Researcher: The target is UPF0235 protein COU98_01365, from the bacterial candidate phyla.

Target sequence: MRIFVTAKPDAKQEKIERIDENHFIVWVKEPPIKGKANQAIIKALADFFNLPKSAIQIISGFTSKQKTVEIKCFKMENK

Starting nanobody: QVQLVESGGGLVQAGDSLRLSCAASGRTYSLVVVGWFRQALGKEREFVAVIHLLLGSTYYTDSVKGRFTISRDNAKNTVYLQMNSLKPEDTAVYYCARLRQGSNHDYVNPEDYDYWGQGTQVTVSS

The two are predicted to dock like this:
Amino acid sequence: MRIFVTAKPDAKQEKIERIDENHFIVWVKEPPIKGKANQAIIKALADFFNLPKSAIQIISGFTSKQKTVEIKCFKMENK
Amino acid sequence: QVQLVESGGGLVQAGDSLRLSCAASGRTYSLVVVGWFRQALGKEREFVAVIHLLLGSTYYTDSVKGRFTISRDNAKNTVYLQMNSLKPEDTAVYYCARLRQGSNHDYVNPEDYDYWGQGTQVTVSS
């Protein structure tokens, strides 16, 4: 499943806002330097969706504020 | 900030069906994973079913597989538990709950849920 993310790095606080079914604005405190903001975006999305970080992958827009993110199929199971 | 209210419980005969509703209000955008739990008299609260509201993934405890179906209606902010072929062993108070946000929560563990409804009684007579 693919979603679109508008990244807001260097924010005062971490926040996620859902604009529509497939589009999210993600604020992170980290600067947009050497993947720091990207890693924070992945963690914020994983926490928001109750998924492991490995289920969240940026697939385009690595250096752009406009990103395409893939949410991998995740099977719920009892451990 | 999210409130959950269960409804649809009642007294039925073995073999009957019921549909429970879990109506959500408040800031429902934070409602990502919803579980149904039940508690029979003198027993601990036990997992029944769970749904991921974005992905549509579901999981059921073994004793209800093939009889119960969890589903959602996004327009109504409501999660359903359709219970078919009810048995006296299904008698319990049924609760819906939201899983805590975070990447490492156990979907079947009631302690990992942070907002609970007040429950609806389901009684199945033989």
């Amino acid at each position: 499943m693919r979603i679109f993310v508008t990244a807001k790095p260097d924010a005062k606080q971490e926040k996620i806002e859902r604009i529509d079914e497939n589009h999210f604005i993600v604020w992170v405190k980290e600067p947009p330097i050497k993947g720091k903001a990207n890693q924070a975006i992945i963690k914020a999305l994983a926490d928001f969706f109750n998924l492991p970080k490995s289920a969240i992958q940026i697939i385009s827009g690595f250096t752009s504020k406009q990103k395409t993110v893939e949410i991998k199929c995740f099977k719920m199971e009892n451990k | 900030q999210v409130q959950l209210v269960e409804s649809g419980g009642g007294l039925v005969q073995a073999g009957d069906s019921l549909r429970l509703s879990c109506a959500a209000s408040g800031r429902t955008y934070s409602l990502v994973v919803v579980g149904w739990f039940r508690q029979a008299l003198g027993k601990e609260r036990e997992f029944v079913a769970v749904i991921h509201l974005l992905l549509g993934s579901t999981y059921y405890t073994d004793s209800v597989k093939g009889r119960f179906t969890i589903s959602r209606d996004n327009a109504k902010n409501t999660v359903y538990l359709q219970m078919n072929s009810l048995k006296p062993e299904d008698t319990a108070v049924y609760y819906c709950a939201r899983l805590r946000q975070g990447s490492n929560h156990d979907y079947v563990n009631p302690e990992d849920y942070d907002y609970w409804g007040q429950g609806t009684q389901v009684t199945v007579s033989s």

Modeller: All structures and binding effects here are computed predictions, and none has been measured.

Researcher: With residues numbered sequentially along each chain, the first step is Gln101Thr in the nanobody's CDR3. What happens?

Modeller: Predicted affinity is about the same. Gln101 only grazes the target's Asp47, Phe48 and Asn50, and the shorter threonine just brushes Asp47. The binder's Arg100 and Ser103 lose backbone hydrogen bonds to the target, at no apparent cost. The starting design remains the running best.

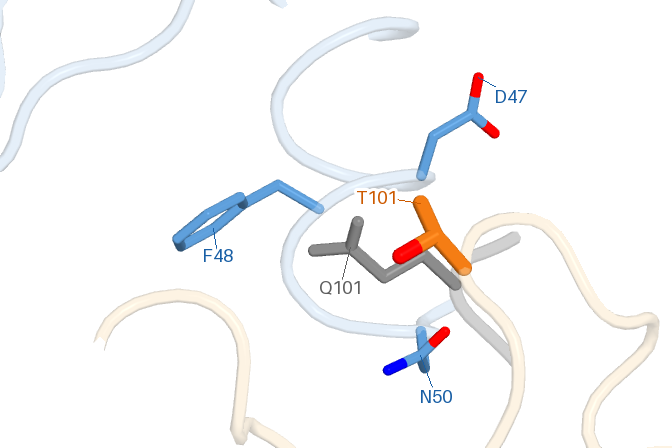
Gln101Thr beside the target's Asp47, Phe48 and Asn50, with the old side chain gray, the new one orange and target residues blue. Throughout, dashed lines are the polar contacts of just the one model drawn; the text goes by what most predictions agree on, which may be fewer bonds.

Researcher: What about Ile51Val, in CDR2?

Modeller: The modelled interaction is essentially unchanged. Both isoleucine and valine make only glancing contact with the target's Met76, so trimming a methyl group probably removes little that matters. Isoleucine stays.

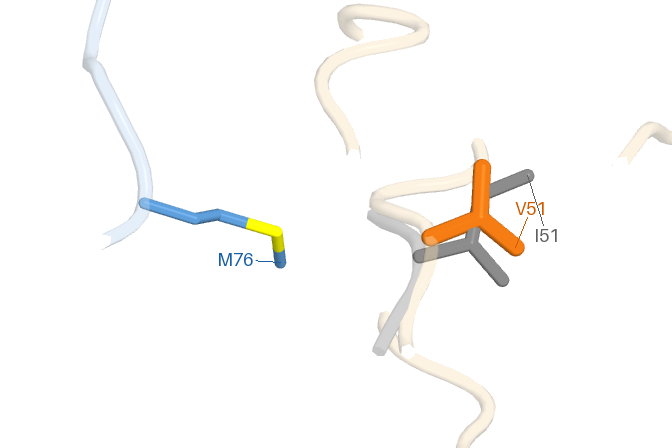
Ile51Val with the target's Met76.

Researcher: And its neighbor, with His52Lys?

Modeller: That comes out far behind in the prediction. His52 hydrogen-bonds to the backbone of the target's Phe49 and rests against Met76. With lysine there is no reliable bound arrangement to inspect. A flexible, charged chain may be a poor replacement for a compact ring that supplies both the bond and the packing, so histidine is kept.

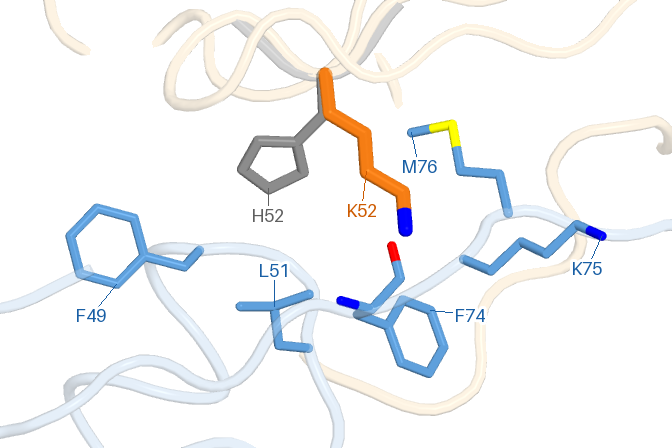
His52Lys laid onto the earlier design's pose, with the target's Phe49, Leu51, Phe74, Lys75 and Met76.

Researcher: How does His52Pro fare?

Modeller: Predicted affinity is much lower, and again the placement of the nanobody is uncertain. Proline cannot donate a hydrogen bond to the target's Phe49, and it constrains the loop backbone. That two such different replacements both fall behind suggests histidine's particular shape and bonding matter. His52 stays.

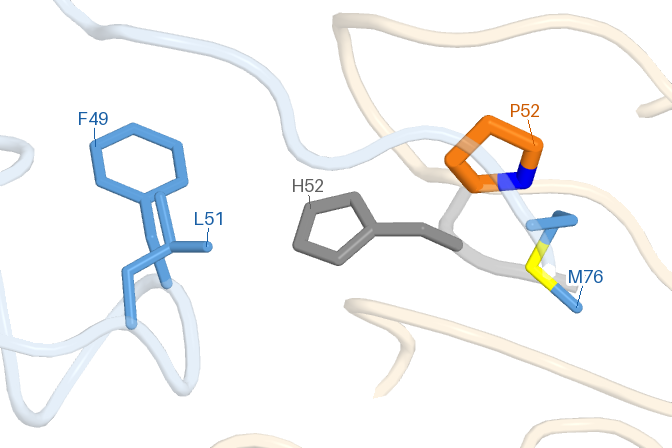
His52Pro with the target's Phe49, Leu51 and Met76.

Researcher: What does Arg100Lys do in CDR3?

Modeller: It finishes level with the running best in the prediction. Arg100 hydrogen-bonds to the target's Asn50 through its backbone, whereas lysine only skims that residue. The binder's Ser103 and Tyr107 also lose hydrogen bonds. The contacts don't explain why these losses are tolerated, and with no gain the substitution is left out.

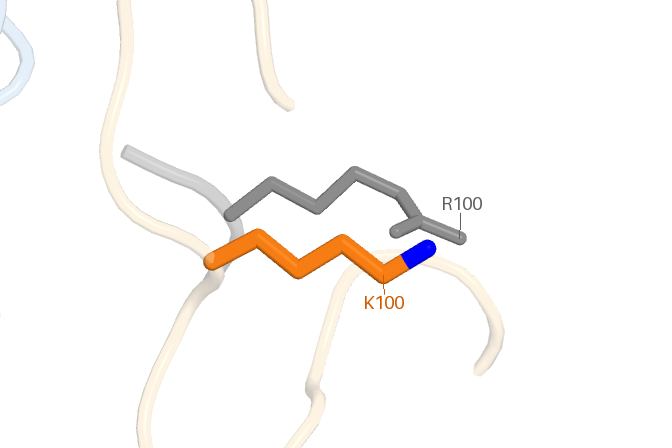
Arg100Lys, with no target residue close enough to be drawn.

Researcher: What if CDR2 takes Ser57Gly?

Modeller: The modelled interaction gets weaker. Ser57 hydrogen-bonds to the backbone of the target's Phe74, and the glycine variant has no dependable pose. Removing the hydroxyl and making the loop more flexible could both contribute. Serine is retained.

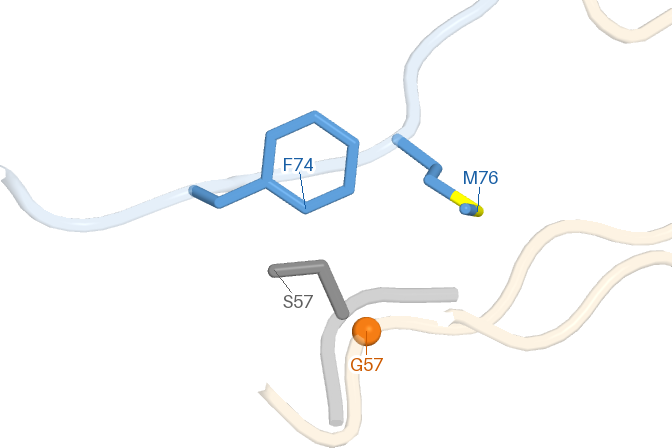
Ser57Gly with the target's Phe74 and Met76.

Researcher: And Tyr59Phe, further along CDR2?

Modeller: Predicted affinity hardly moves. Phenylalanine lies against the target's Met76, Glu77 and Asn78 just as tyrosine does. The ring appears to do the work, with the hydroxyl adding little. The running best keeps tyrosine.

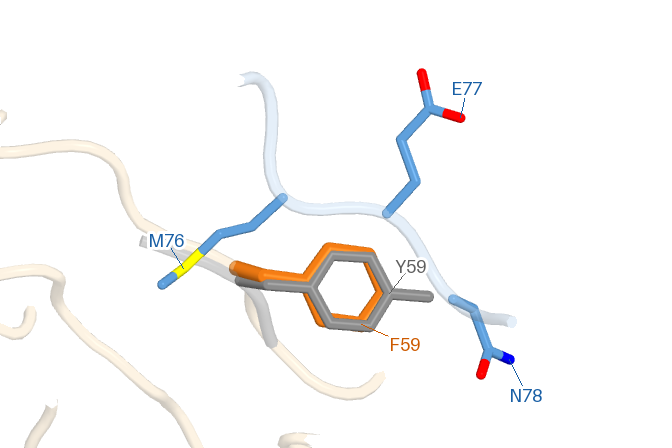
Tyr59Phe with the target's Met76, Glu77 and Asn78.

Researcher: What is the effect of Tyr107Gly, in CDR3?

Modeller: It is predicted to destabilize the complex. Tyr107 packs against the target's Phe74 and Met76 and hydrogen-bonds to the backbone of Asn50. The variant's binding mode is uncertain, but glycine has no side chain to cover those hydrophobic residues or make that bond, which plausibly explains the drop. Tyr107 stays.

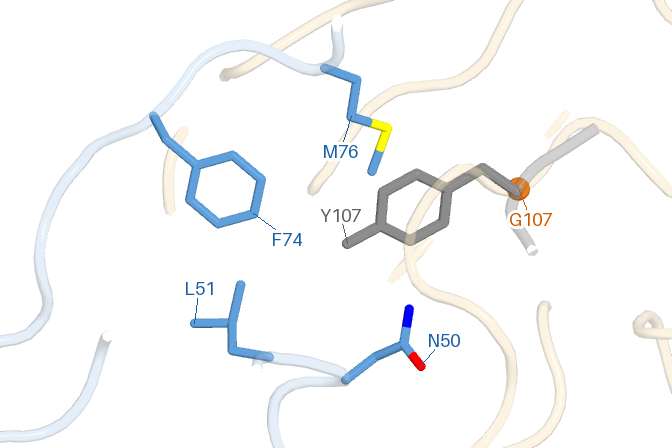
Tyr107Gly with the target's Asn50, Leu51, Phe74 and Met76.

Researcher: How about Gly102His in the same loop?

Modeller: The prediction puts it about even with the running best. Gly102 uses its backbone to hydrogen-bond with the target's Asp47 and Asn50, while histidine simply leans on Asp47. The binder's Arg100 also loses its bond to Asn50, but its His105 gains one to that residue's backbone and packs against Asn50 and Leu51. The loop seems to trade one set of contacts for another, and the substitution is not carried forward.

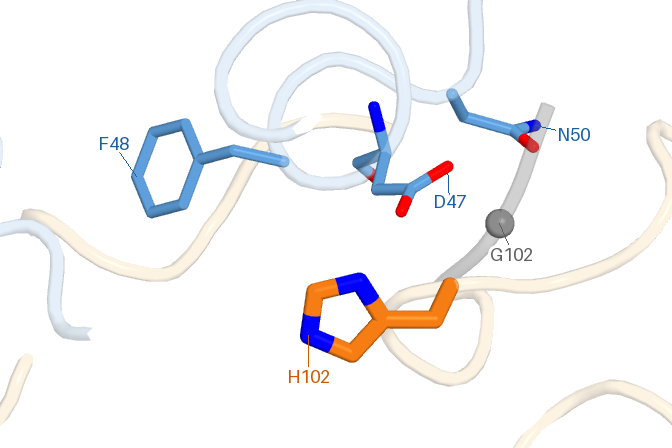
Gly102His with the target's Asp47, Phe48 and Asn50.

Researcher: What happens with Tyr29Leu, in CDR1?

Modeller: Predicted affinity is much higher. Tyr29 makes only faint contact with the target's Phe48. Leu29 instead packs against Arg18 and Asp20 on a target strand, and its backbone hydrogen-bonds to Arg18. The binder's Leu54 also picks up the target's Ile71. The smaller side chain may let CDR1 settle against the strand, where leucine can meet the nonpolar portions of those charged residues. This becomes the running best.

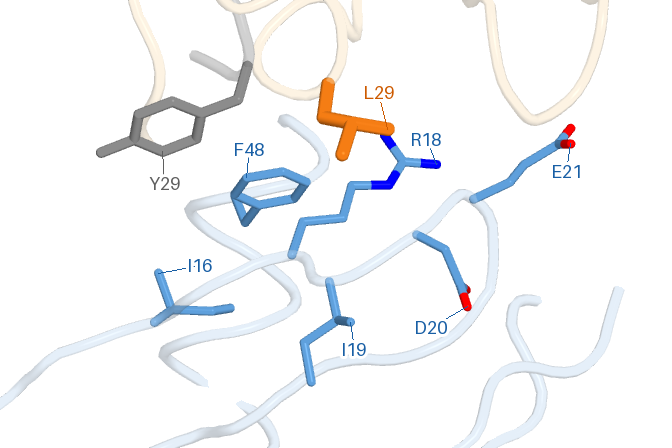
Tyr29Leu with the target's Ile16, Arg18, Ile19, Asp20, Glu21 and Phe48.

Researcher: On that design, what does Val33Ile do in CDR1?

Modeller: The modelled interaction is neither stronger nor weaker to any clear degree. Both side chains sit against the target's Asn50 and Met76. The extra methyl group apparently fits without finding a new partner, so valine remains.

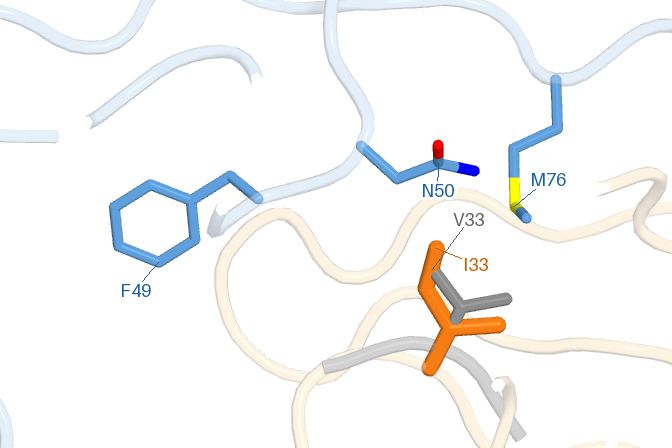
Val33Ile with the target's Phe49, Asn50 and Met76.

Researcher: And Ser103Ile, in CDR3?

Modeller: It comes out ahead in the prediction. In the running best, Ser103 hydrogen-bonds to the target's Asp47. Isoleucine gives that up and bonds to Asn50 through its backbone, while the binder's Ser57 gains packing against the target's Met76. Since the new bond comes from the main chain, the benefit may lie in how the branched side chain shapes the loop. Ile103 joins Leu29 in the running best.

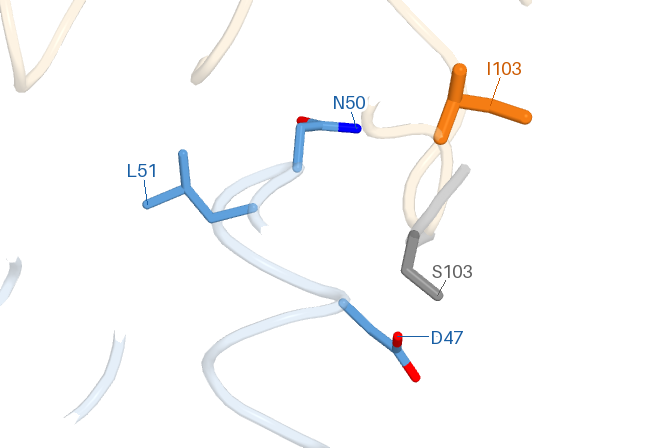
Ser103Ile with the target's Asp47, Asn50 and Leu51.

Researcher: Back in CDR1, what about Leu29Asp?

Modeller: The modelled interaction gets far weaker. Leucine's packing against the target's Arg18 and Asp20 disappears, along with its backbone bond to Arg18, and aspartate merely grazes Phe48. It forms no salt bridge with Arg18, perhaps because the nearby Asp20 repels it. Taken with the tyrosine result, this suggests the site suits a medium-sized aliphatic residue. Leu29 is kept.

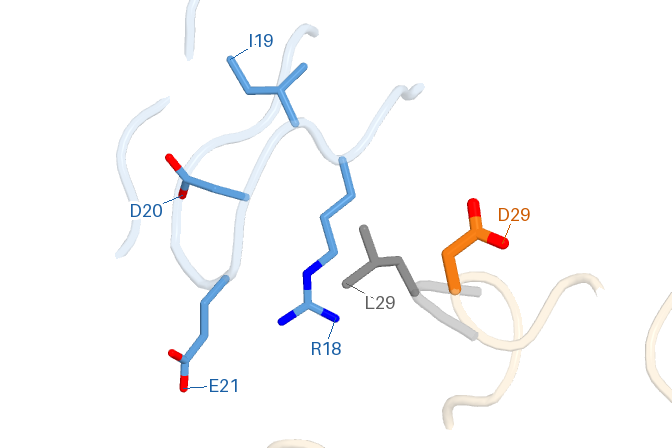
Leu29Asp with the target's Arg18, Ile19, Asp20 and Glu21.

Researcher: How does Asn104Glu do, in CDR3?

Modeller: There is no clear change in predicted affinity. Asn104 rests on the target's Asn50 and Leu51, and the longer glutamate shifts to Leu51 and Pro52. The binder's His105 also reaches the target's Lys79. The position seems able to accommodate a negative charge without profiting from it, so asparagine stays.

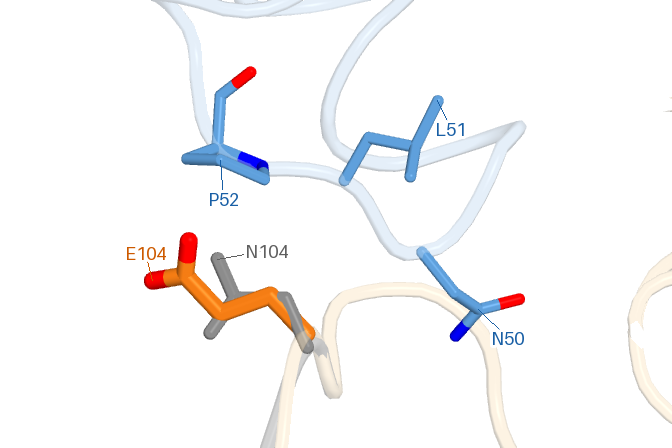
Asn104Glu with the target's Asn50, Leu51 and Pro52.

Researcher: What about Leu54Ile, in CDR2?

Modeller: Predicted affinity is lower. Leu54 nestles against the target's hydrophobic Met1, Phe49 and Ile71. Isoleucine keeps Met1 and Phe49 but loses Ile71, and new packing between the binder's Tyr107 and the target's Phe74 does not make up the difference. The two side chains are the same size, but isoleucine branches closer to the backbone and probably fills this spot less well. Leucine is retained.

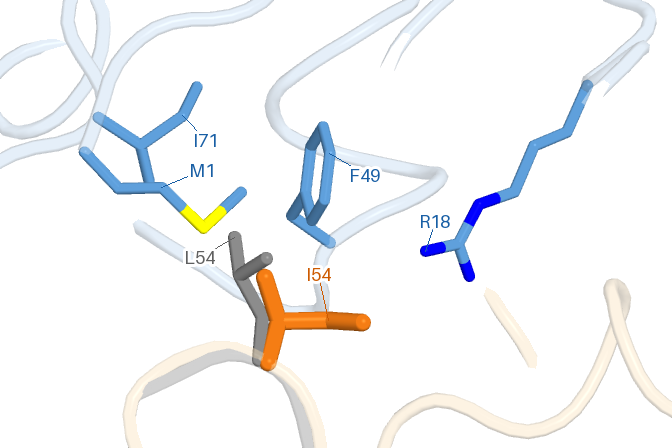
Leu54Ile with the target's Met1, Arg18, Phe49 and Ile71.

Researcher: And Val32Met, in CDR1?

Modeller: That is predicted to destabilize the complex substantially. Methionine packs against the target's Phe48 and Phe49, as valine does, but contacts elsewhere suffer. The binder's Leu29 loses the target's Asp20, Leu54 loses Ile71, and Gln101 loses Phe48, although Gly102 gains a backbone bond to Asn50. The longer side chain may act as a wedge that holds the surrounding loops off the target. Val32 stays.

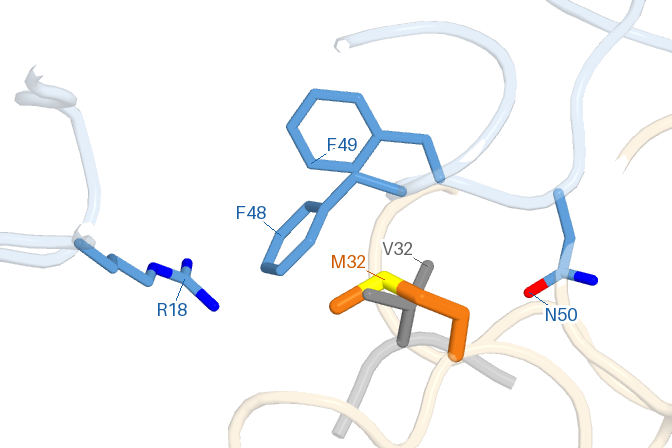
Val32Met with the target's Arg18, Phe48, Phe49 and Asn50.

Researcher: What does Asp112Asn do, toward the end of CDR3?

Modeller: The modelled interaction gets stronger. Neither aspartate nor asparagine makes lasting contact with the target, and the only contact change is that the binder's His52 stops packing against the target's Met76, so the contacts don't explain the gain. Removing a negative charge might alter the loop's conformation or the wider electrostatics, but that is conjecture. Asn112 is carried into the running best.

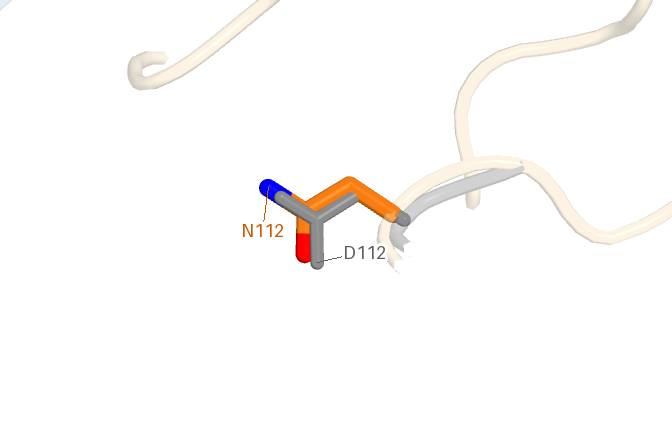
Asp112Asn, with no target residue close enough to be drawn.

Researcher: And what about Leu31Tyr, in CDR1?

Modeller: It comes out behind in the prediction. Leu31 only brushes the target's Arg18, whereas tyrosine packs against Arg18, Phe48 and Phe49. However, the binder's Leu29 loses its packing against Arg18 and Asp20, and its backbone hydrogen bond too. The large ring seems to win its own contacts by displacing a more valuable neighbor. Leu31 stays.

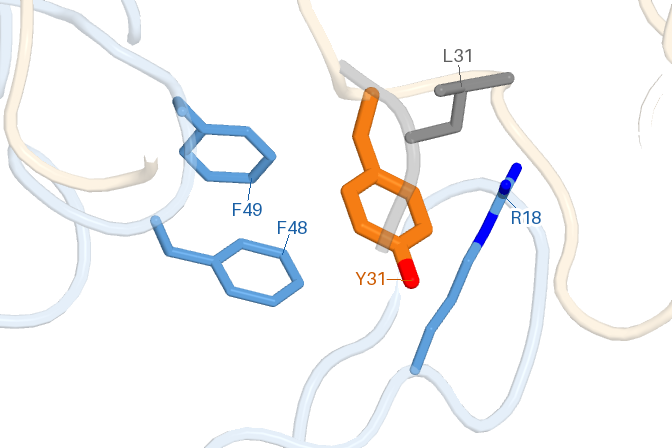
Leu31Tyr with the old binder laid onto the new pose, beside the target's Arg18, Phe48 and Phe49.

Researcher: Which design is best overall?

Modeller: The one combining Tyr29Leu, Ser103Ile and Asp112Asn. Its predicted affinity is much higher than the starting nanobody's, and its interface is modelled with confidence.

Final sequence: QVQLVESGGGLVQAGDSLRLSCAASGRTLSLVVVGWFRQALGKEREFVAVIHLLLGSTYYTDSVKGRFTISRDNAKNTVYLQMNSLKPEDTAVYYCARLRQGINHDYVNPENYDYWGQGTQVTVSS

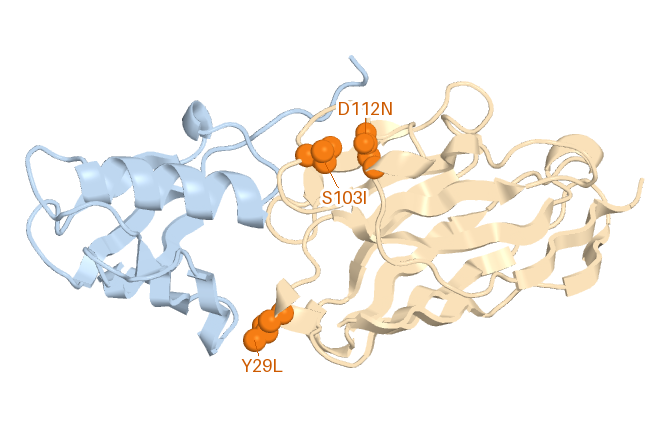
The final complex, with the target pale blue, the binder pale orange and the side chains that differ from the start as orange spheres.

Researcher: So what does this target want from a binder?

Modeller: The predictions favor closely fitted aliphatic side chains: leucine at binder position 29 against the target's Arg18 and Asp20, a compact valine at 32 against Phe48 and Phe49, and leucine at 54 against Met1, Phe49 and Ile71. They also favor keeping the binder's His52 and Ser57, which hydrogen-bond to the target backbone at Phe49 and Phe74. Around the target's Met76, they favor keeping Tyr107 and accept either tyrosine or phenylalanine at binder position 59.

The binder's CDR3 meets the target's Asp47 and Asn50 largely through backbone hydrogen bonds, and it tolerates the changes tried at 100, 101, 102 and 104. Isoleucine is preferred at 103 and asparagine at 112, the latter for reasons that remain unclear.

In the binder, the predictions argue against aspartate or tyrosine at 29, lysine or proline at 52, isoleucine at 54, and glycine at 57 or 107. They also disfavor extra bulk at 31 or 32, where a side chain can touch the target well and still cost its neighbors their contacts.